Client: The target is SoxXA-binding protein, from Gammaproteobacteria bacterium.
Target sequence: MKMKKTIFFALLCVLSVSLVYADNNQSMESDQMIKKAQATNKIAIKLKNEWRDTRKLIKSAKKAHANKDYAKALELAEEALNQATMAVEQHNSQKDKYRFLDGYEKY
Starting nanobody: EVQLQASGGGLVQAGGSLRLSCAASRSLENFLLMGWYRQAPGKQRELVASIFVNYYINYPDSVKGRFAISRDNAENTVYLQMNSLKPEDTAVYYCNTIDIDGISFWGQGTQVTVSS

Predicted complex (target, then binder):
Amino acid sequence: MKMKKTIFFALLCVLSVSLVYADNNQSMESDQMIKKAQATNKIAIKLKNEWRDTRKLIKSAKKAHANKDYAKALELAEEALNQATMAVEQHNSQKDKYRFLDGYEKY
Amino acid sequence: EVQLQASGGGLVQAGGSLRLSCAASRSLENFLLMGWYRQAPGKQRELVASIFVNYYINYPDSVKGRFAISRDNAENTVYLQMNSLKPEDTAVYYCNTIDIDGISFWGQGTQVTVSS
Repeated sequence: MKMKKTIFFALLCVLSVSLVYADNNQSMESDQMIKKAQATNKIAIKLKNEWRDTRKLIKSAKKAHANKDYAKALELAEEALNQATMAVEQHNSQKDKYRFLDGYEKY
Repeated sequence: EVQLQASGGGLVQAGGSLRLSCAASRSLENFLLMGWYRQAPGKQRELVASIFVNYYINYPDSVKGRFAISRDNAENTVYLQMNSLKPEDTAVYYCNTIDIDGISFWGQGTQVTVSS
């Protein structure tokens, strides 16, 4: 009887710590993805090739993160990062423009 | 302050292979975009390969299918595997990164010479 109650209480404590740890990891992962998307989109803006929806996706990802919907925040931030990446790549593929990565200084 | 150390260049016969390495002084997770550029004498610097923070990769047609960029986060190193080398690939090769603040960093060049 005593040993079963002690094991049960120990299992509840381990489970509680695991849930908090998982929540913190999801919060950090989605926050880092939002930061990456925003920073990549700033490159697209400097190249004057920002895509239409990317800022809205970033804003929506931040709102989802603030509401602790970390799965949604991550999904939206990943799409924003994909769009920002494509915008930068679209600009860089214009061969007659000489769009070096160091061309941020020239452009 | 990011330092990039490019290495692995050399002399190789046409059809041969080389692997270039670019060791970064910081974790690669700090970079939004990493790439390799080359410059032949009398020509402008051109993109050879790029890899974004989301692992999207781009190659120009002149190297597509022959070159492969990759990254090793544990060793803070970006690689360029160059296969089926041609004399036209002769150039000085540079690695470049753009950090999360949009600041561009360049490594020293490494010479690649492909003899016919």
Structures and binding outcomes here are all computed, and however plausible they look, none has been measured.

Client: Counting straight along each chain, the first edit is F52L, in CDR2. The binder's Phe52 sits against the target's Thr85 and Val88. Sort F52L into one of three bins: stronger binder, weaker binder, or no change.

Consultant: Weaker binder, by a large predicted margin. The model no longer settles on a reliable placement for this mutant, so there are no new contacts to read. Leucine is still hydrophobic but lacks the aromatic ring, which probably matters against this patch. The baseline keeps Phe52.

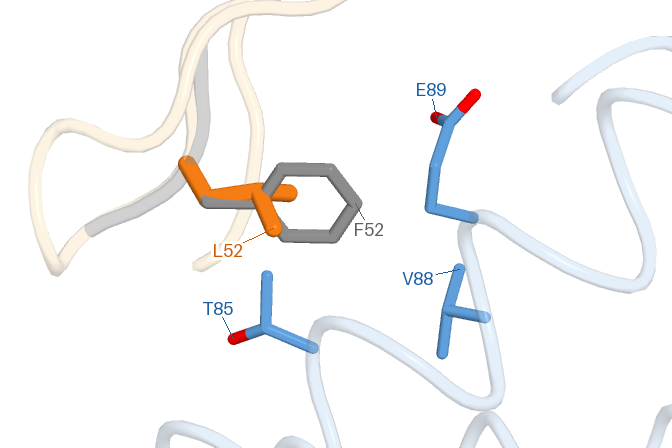
Close-up of F52L laid onto the earlier design's pose, with the old side chain gray, the new one orange and target residues Thr85, Val88 and Glu89 blue. The close-ups each come from a single predicted structure, whose polar contacts are dashed; only those that persist from model to model count as bonds in the text.

Client: Next is E29S, in CDR1. The binder's Glu29 has no lasting contact with the target. Does E29S reduce the binder's affinity for the target?

Consultant: Yes, predicted affinity seems to decrease, and by a lot. Again the model finds no placement it can trust. With no contact at this position to lose, the interface doesn't explain the drop; the loss of a negative charge may be involved. Glu29 stays in the baseline.

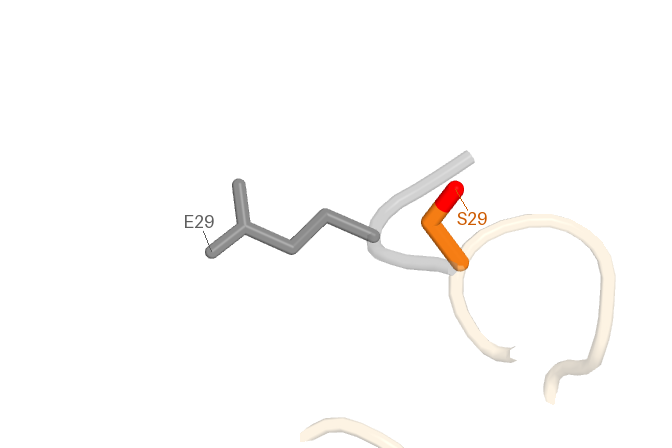
Close-up of E29S, with no target residue near enough to be drawn.

Client: Take I100L, in CDR3. The binder's Ile100 only grazes the target's Lys35 and Ala39. If I100L were made, would you call the result a stronger or weaker binder?

Consultant: Neither; it is predicted to be comparable to before. Leu100 still brushes the target's Ala39 but no longer reaches Lys35. The two side chains are both hydrophobic and much the same size, which likely explains the small effect. The baseline keeps Ile100.

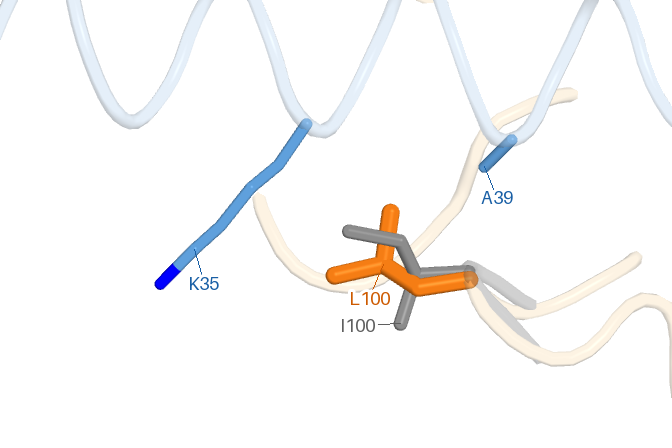
Close-up of I100L beside target residues Lys35 and Ala39.

Client: Now S104E, towards the end of CDR3. The binder's Ser104 makes only a glancing contact with the target's Asp102. Which bin: stronger binder, weaker binder, or no change?

Consultant: Stronger binder, with a large predicted gain. Oddly, Glu104 itself shows no lasting contact with the target in this model. The one new contact is elsewhere: the binder's Asn54 now also hydrogen-bonds to the target's Asn82. That hardly accounts for so big a change, so the cause stays open. S104E joins the baseline.

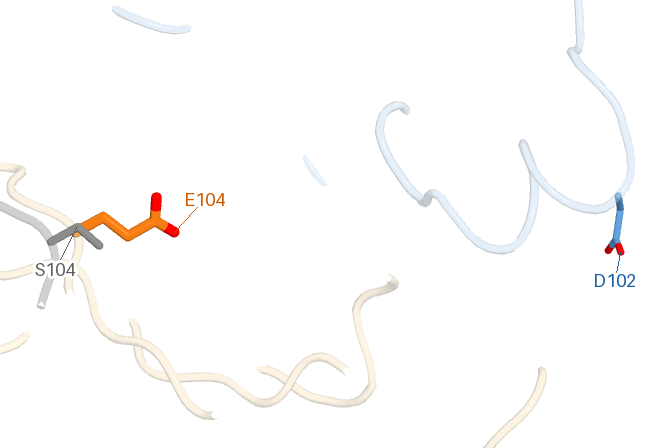
Close-up of S104E near target residue Asp102.

Client: On that baseline, consider N54V, in CDR2. The binder's Asn54 lies against the target's Leu81 and Thr85 and hydrogen-bonds to both Asn82 and Thr85. Does N54V reduce the binder's affinity for the target?

Consultant: Yes, predicted affinity seems to decrease sharply, and the model loses confidence in where the mutant sits. Valine's side chain cannot form hydrogen bonds, so losing that polar pairing with the target is the likely reason. Asn54 stays.

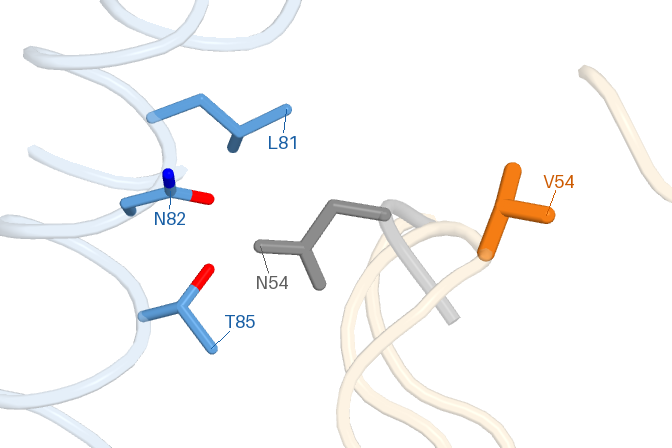
Close-up of N54V laid onto the earlier design's pose, with target residues Leu81, Asn82 and Thr85.

Client: What about G102V, in CDR3? Gly102 of the binder comes just within reach of the target's Lys46. If G102V were made, would you call the result a stronger or weaker binder?

Consultant: Stronger, according to the prediction, by a clear margin. Val102 now rests against the target's Lys42, Ile43 and Lys46. Glycine has no side chain, so the added hydrophobic surface probably helps. The whole pose also shifts, though: the binder's Leu33 meets the target's Phe100, and its Tyr37 meets Tyr98 and Arg99, so the gain may not all come from position 102. G102V joins S104E in the baseline.

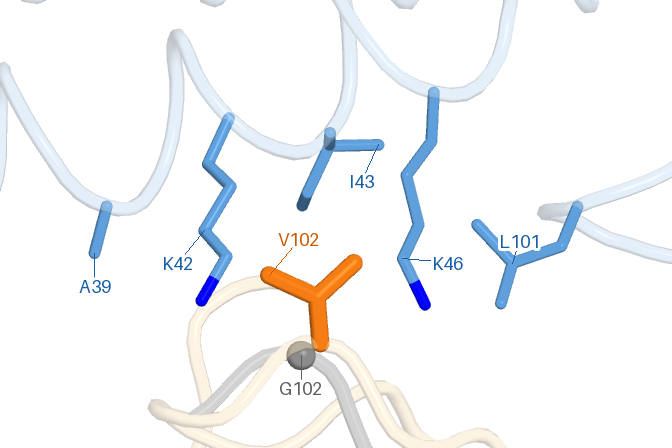
Close-up of G102V with target residues Ala39, Lys42, Ile43, Lys46 and Leu101.

Client: Staying in CDR3, try I98A. In the new baseline the binder's Ile98 presses against the target's Ile43, Phe100 and Leu101. Stronger binder, weaker binder, or no change?

Consultant: Weaker binder, with a large predicted loss. Ala98 keeps only a slight touch on the target's Ile43 and gives up Phe100 and Leu101. Alanine is probably too small to fill the space among these hydrophobic residues. The baseline keeps Ile98.

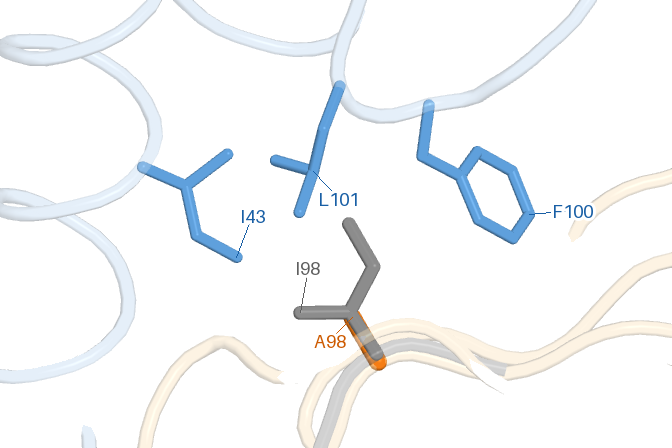
Close-up of I98A with target residues Ile43, Phe100 and Leu101.

Client: Then N96F, also in CDR3. The binder's Asn96 rests on the target's Phe100. Does N96F reduce the binder's affinity for the target?

Consultant: Yes, predicted affinity seems to decrease, plainly though not drastically. Phe96 still meets the target's Phe100, and the binder's Ile100 gains contact with Lys36. In exchange, the binder's Ser50 leaves Phe100, and Glu104 loses a hydrogen bond to that residue's backbone. The bulkier ring may be displacing its neighbours. Asn96 stays.

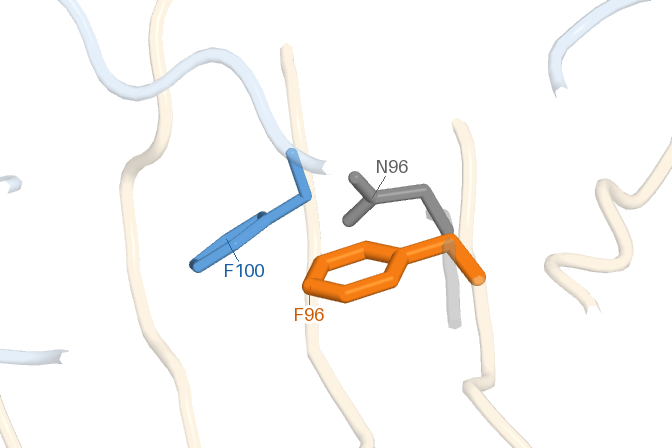
Close-up of N96F beside target residue Phe100.

Client: S50F puts a similar ring in CDR2. The binder's Ser50 also contacts the target's Phe100. If S50F were made, would you call the result a stronger or weaker binder?

Consultant: Weaker, the prediction says, by a plain margin. Phe50 keeps hold of the target's Phe100, and the binder's Ile100 picks up Lys36. But the binder's Tyr37 loses Phe100, its Gln44 loses Tyr98 and its Phe52 loses Glu89. Extra bulk may again cost more than it brings. The baseline keeps Ser50.

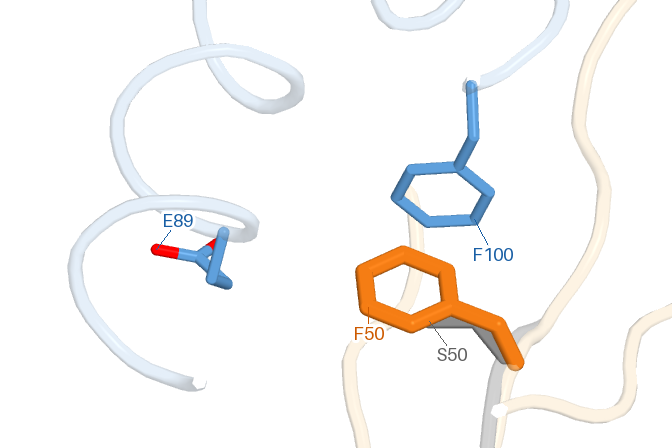
Close-up of S50F with target residues Glu89 and Phe100.

Client: Move to CDR1 and L33I. The binder's Leu33 sits against the target's Phe100. Which bin does this edit fall into: stronger, weaker, or no change?

Consultant: No change, as far as the prediction can tell. Ile33 holds on to the target's Phe100 and adds Ile43, and the binder's Leu47 reaches Phe100 too. Against that, the binder's Glu104 loses its hydrogen bond to the backbone of Phe100, and its Trp106 loses Arg99. Similar size and hydrophobicity probably make the swap tolerable. Leu33 stays.

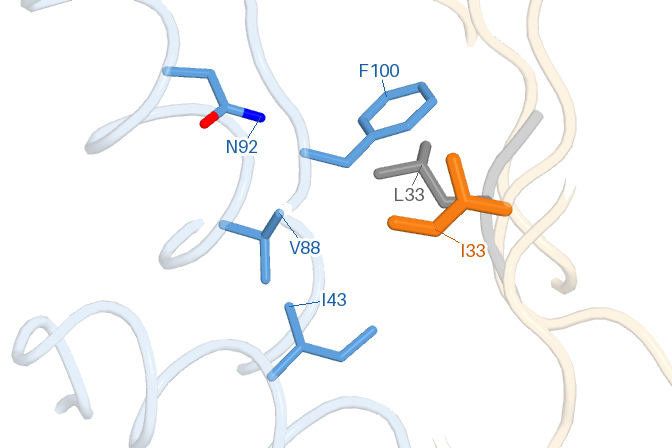
Close-up of L33I with target residues Ile43, Val88, Asn92 and Phe100.

Client: At the same position, L33G takes away the side chain that meets the target's Phe100. Does L33G reduce the binder's affinity for the target?

Consultant: Yes, predicted affinity seems to decrease, and heavily. The model can't place this mutant with any confidence. Glycine offers no hydrophobic side chain at all, which is the likely problem. The baseline keeps Leu33.

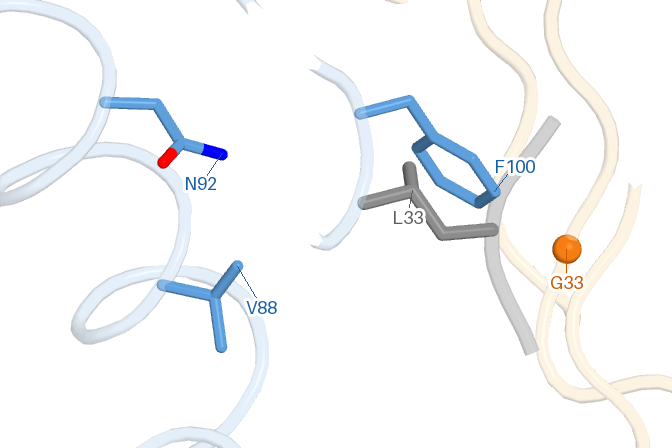
Close-up of L33G with target residues Val88, Asn92 and Phe100.

Client: Back to CDR1's Glu29, which still has no lasting contact with the target. If E29D were made, would you call the result a stronger or weaker binder?

Consultant: Neither; the mutant is expected to perform much as before. Asp29 makes no lasting contact with the target either. Aspartate is shorter but carries the same negative charge, which fits the idea that charge matters here, although the contacts can't show how. Glu29 stays.

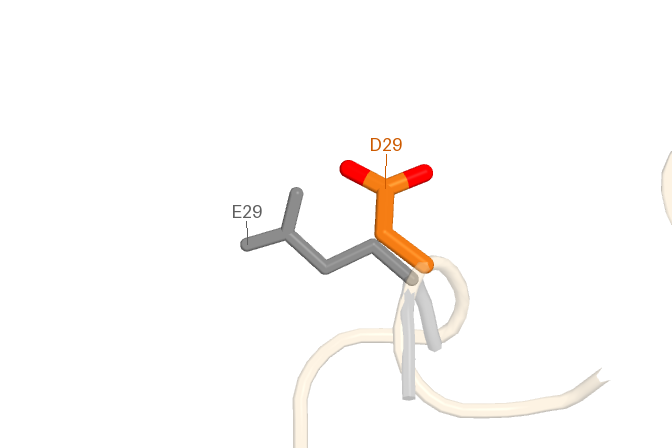
Close-up of E29D, with no target residue near enough to be drawn.

Client: Now N58S, in CDR2. The binder's Asn58 lies against the target's Glu89 and hydrogen-bonds to it. Stronger binder, weaker binder, or no change?

Consultant: Stronger binder, by a clear predicted margin. Ser58 keeps the hydrogen bond to the target's Glu89 but gives up the broader contact. A smaller side chain may simply suit this spot better. N58S enters the baseline alongside S104E and G102V.

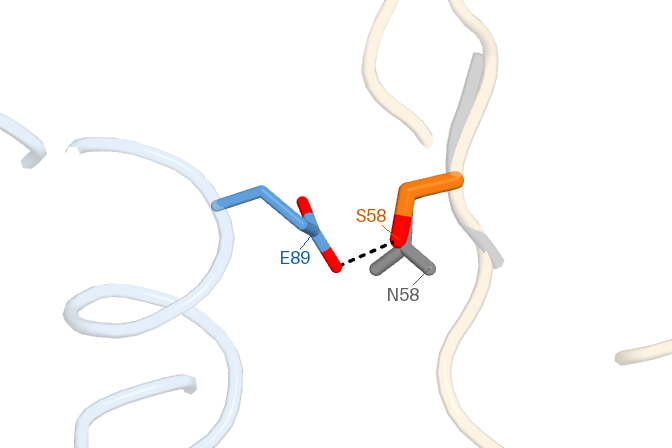
Close-up of N58S beside target residue Glu89.

Client: From there, S58A removes the hydroxyl that hydrogen-bonds to the target's Glu89. Does S58A reduce the binder's affinity for the target?

Consultant: No, predicted affinity seems steady. Ala58 rests against the target's Glu89 without the hydrogen bond, while the binder's Asn54 gains one to Asn82, which may compensate. Alanine is also small, so modest size still fits as an explanation at this position. The baseline keeps Ser58.

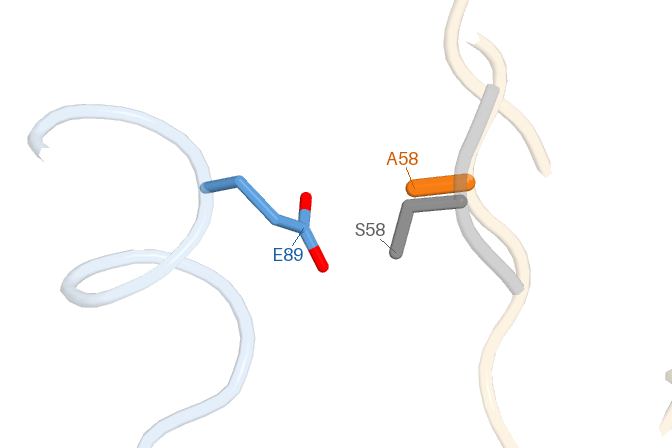
Close-up of S58A beside target residue Glu89.

Client: Next, Y56F, in CDR2. The binder's Tyr56 lies against the target's Thr85, Met86 and Glu89. If Y56F were made, would you call the result a stronger or weaker binder?

Consultant: Neither; the prediction puts it level with the baseline. Phe56 touches the same three target residues. The ring probably does most of the work here, and the hydroxyl little. Tyr56 stays.

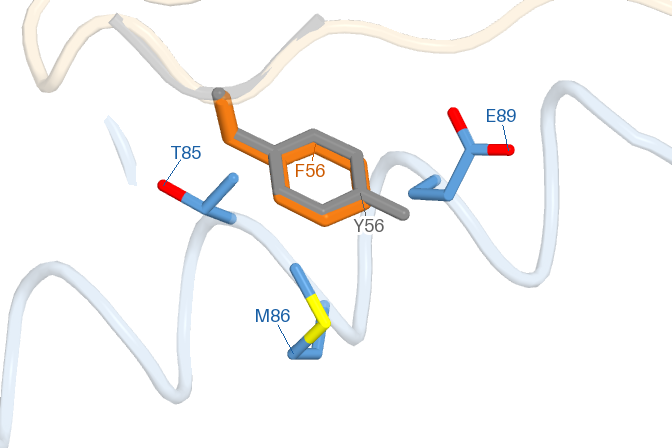
Close-up of Y56F with target residues Thr85, Met86 and Glu89.

Client: And L33V, returning to the binder's Leu33 and its contact with the target's Phe100. Which of the three bins?

Consultant: No change, on the prediction. Val33 merely grazes the target's Ile43 and no longer leans on Phe100, so that one contact doesn't seem decisive. A hydrophobic side chain of moderate size may be enough. The baseline keeps Leu33.

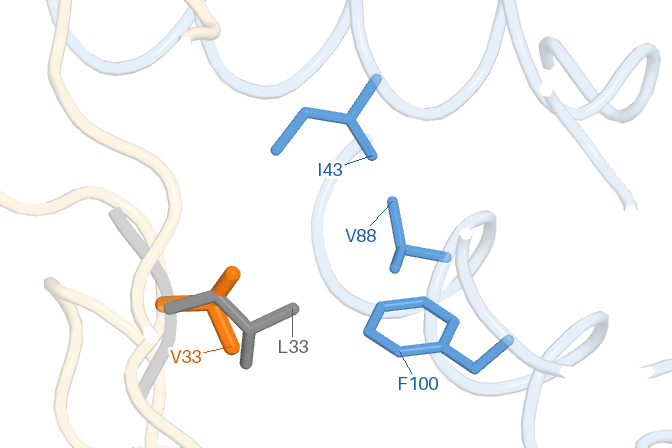
Close-up of L33V with target residues Ile43, Val88 and Phe100.

Client: Which design is the overall best, then?

Consultant: The mutant S104E/G102V/N58S, predicted to bind far better than the start.
Final nanobody: EVQLQASGGGLVQAGGSLRLSCAASRSLENFLLMGWYRQAPGKQRELVASIFVNYYISYPDSVKGRFAISRDNAENTVYLQMNSLKPEDTAVYYCNTIDIDVIEFWGQGTQVTVSS

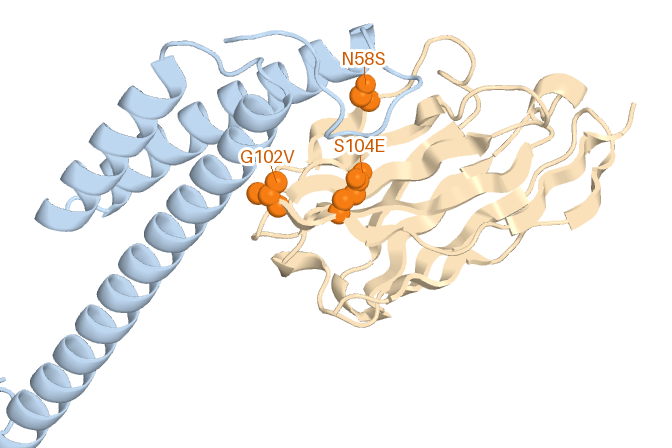
The whole final complex, with the target pale blue, the binder pale orange and the side chains that differ from the start shown as orange spheres.

Client: What does this target want from a binder?

Consultant: The predictions favor a hydrophobic centre with polar contacts around it. In CDR2, keep Phe52 against the target's Thr85 and Val88, and an aromatic at 56. Asn54 should stay able to hydrogen-bond near Asn82 and Thr85. At 58, facing Glu89, small side chains do best among those tried.

In CDR3, Ile98 needs its bulk to reach the target's Ile43, Phe100 and Leu101, while position 100 accepts isoleucine or leucine. Valine at 102 is favored over glycine beside Lys42, Ile43 and Lys46, though the shift in pose clouds the reason. Glutamate at 104 brings the largest predicted gain. In the final model it forms a salt bridge with the target's Arg99, but that contact is absent when the edit first appears, so it is only a possible explanation.

In CDR1, position 33 wants a hydrophobic side chain, and 29 seems to want a negative charge.

What to avoid: glycine at 33, alanine at 98, leucine at 52, valine at 54, serine at 29, and phenylalanine at 50 or 96, where touching the target's Phe100 doesn't make up for contacts lost elsewhere.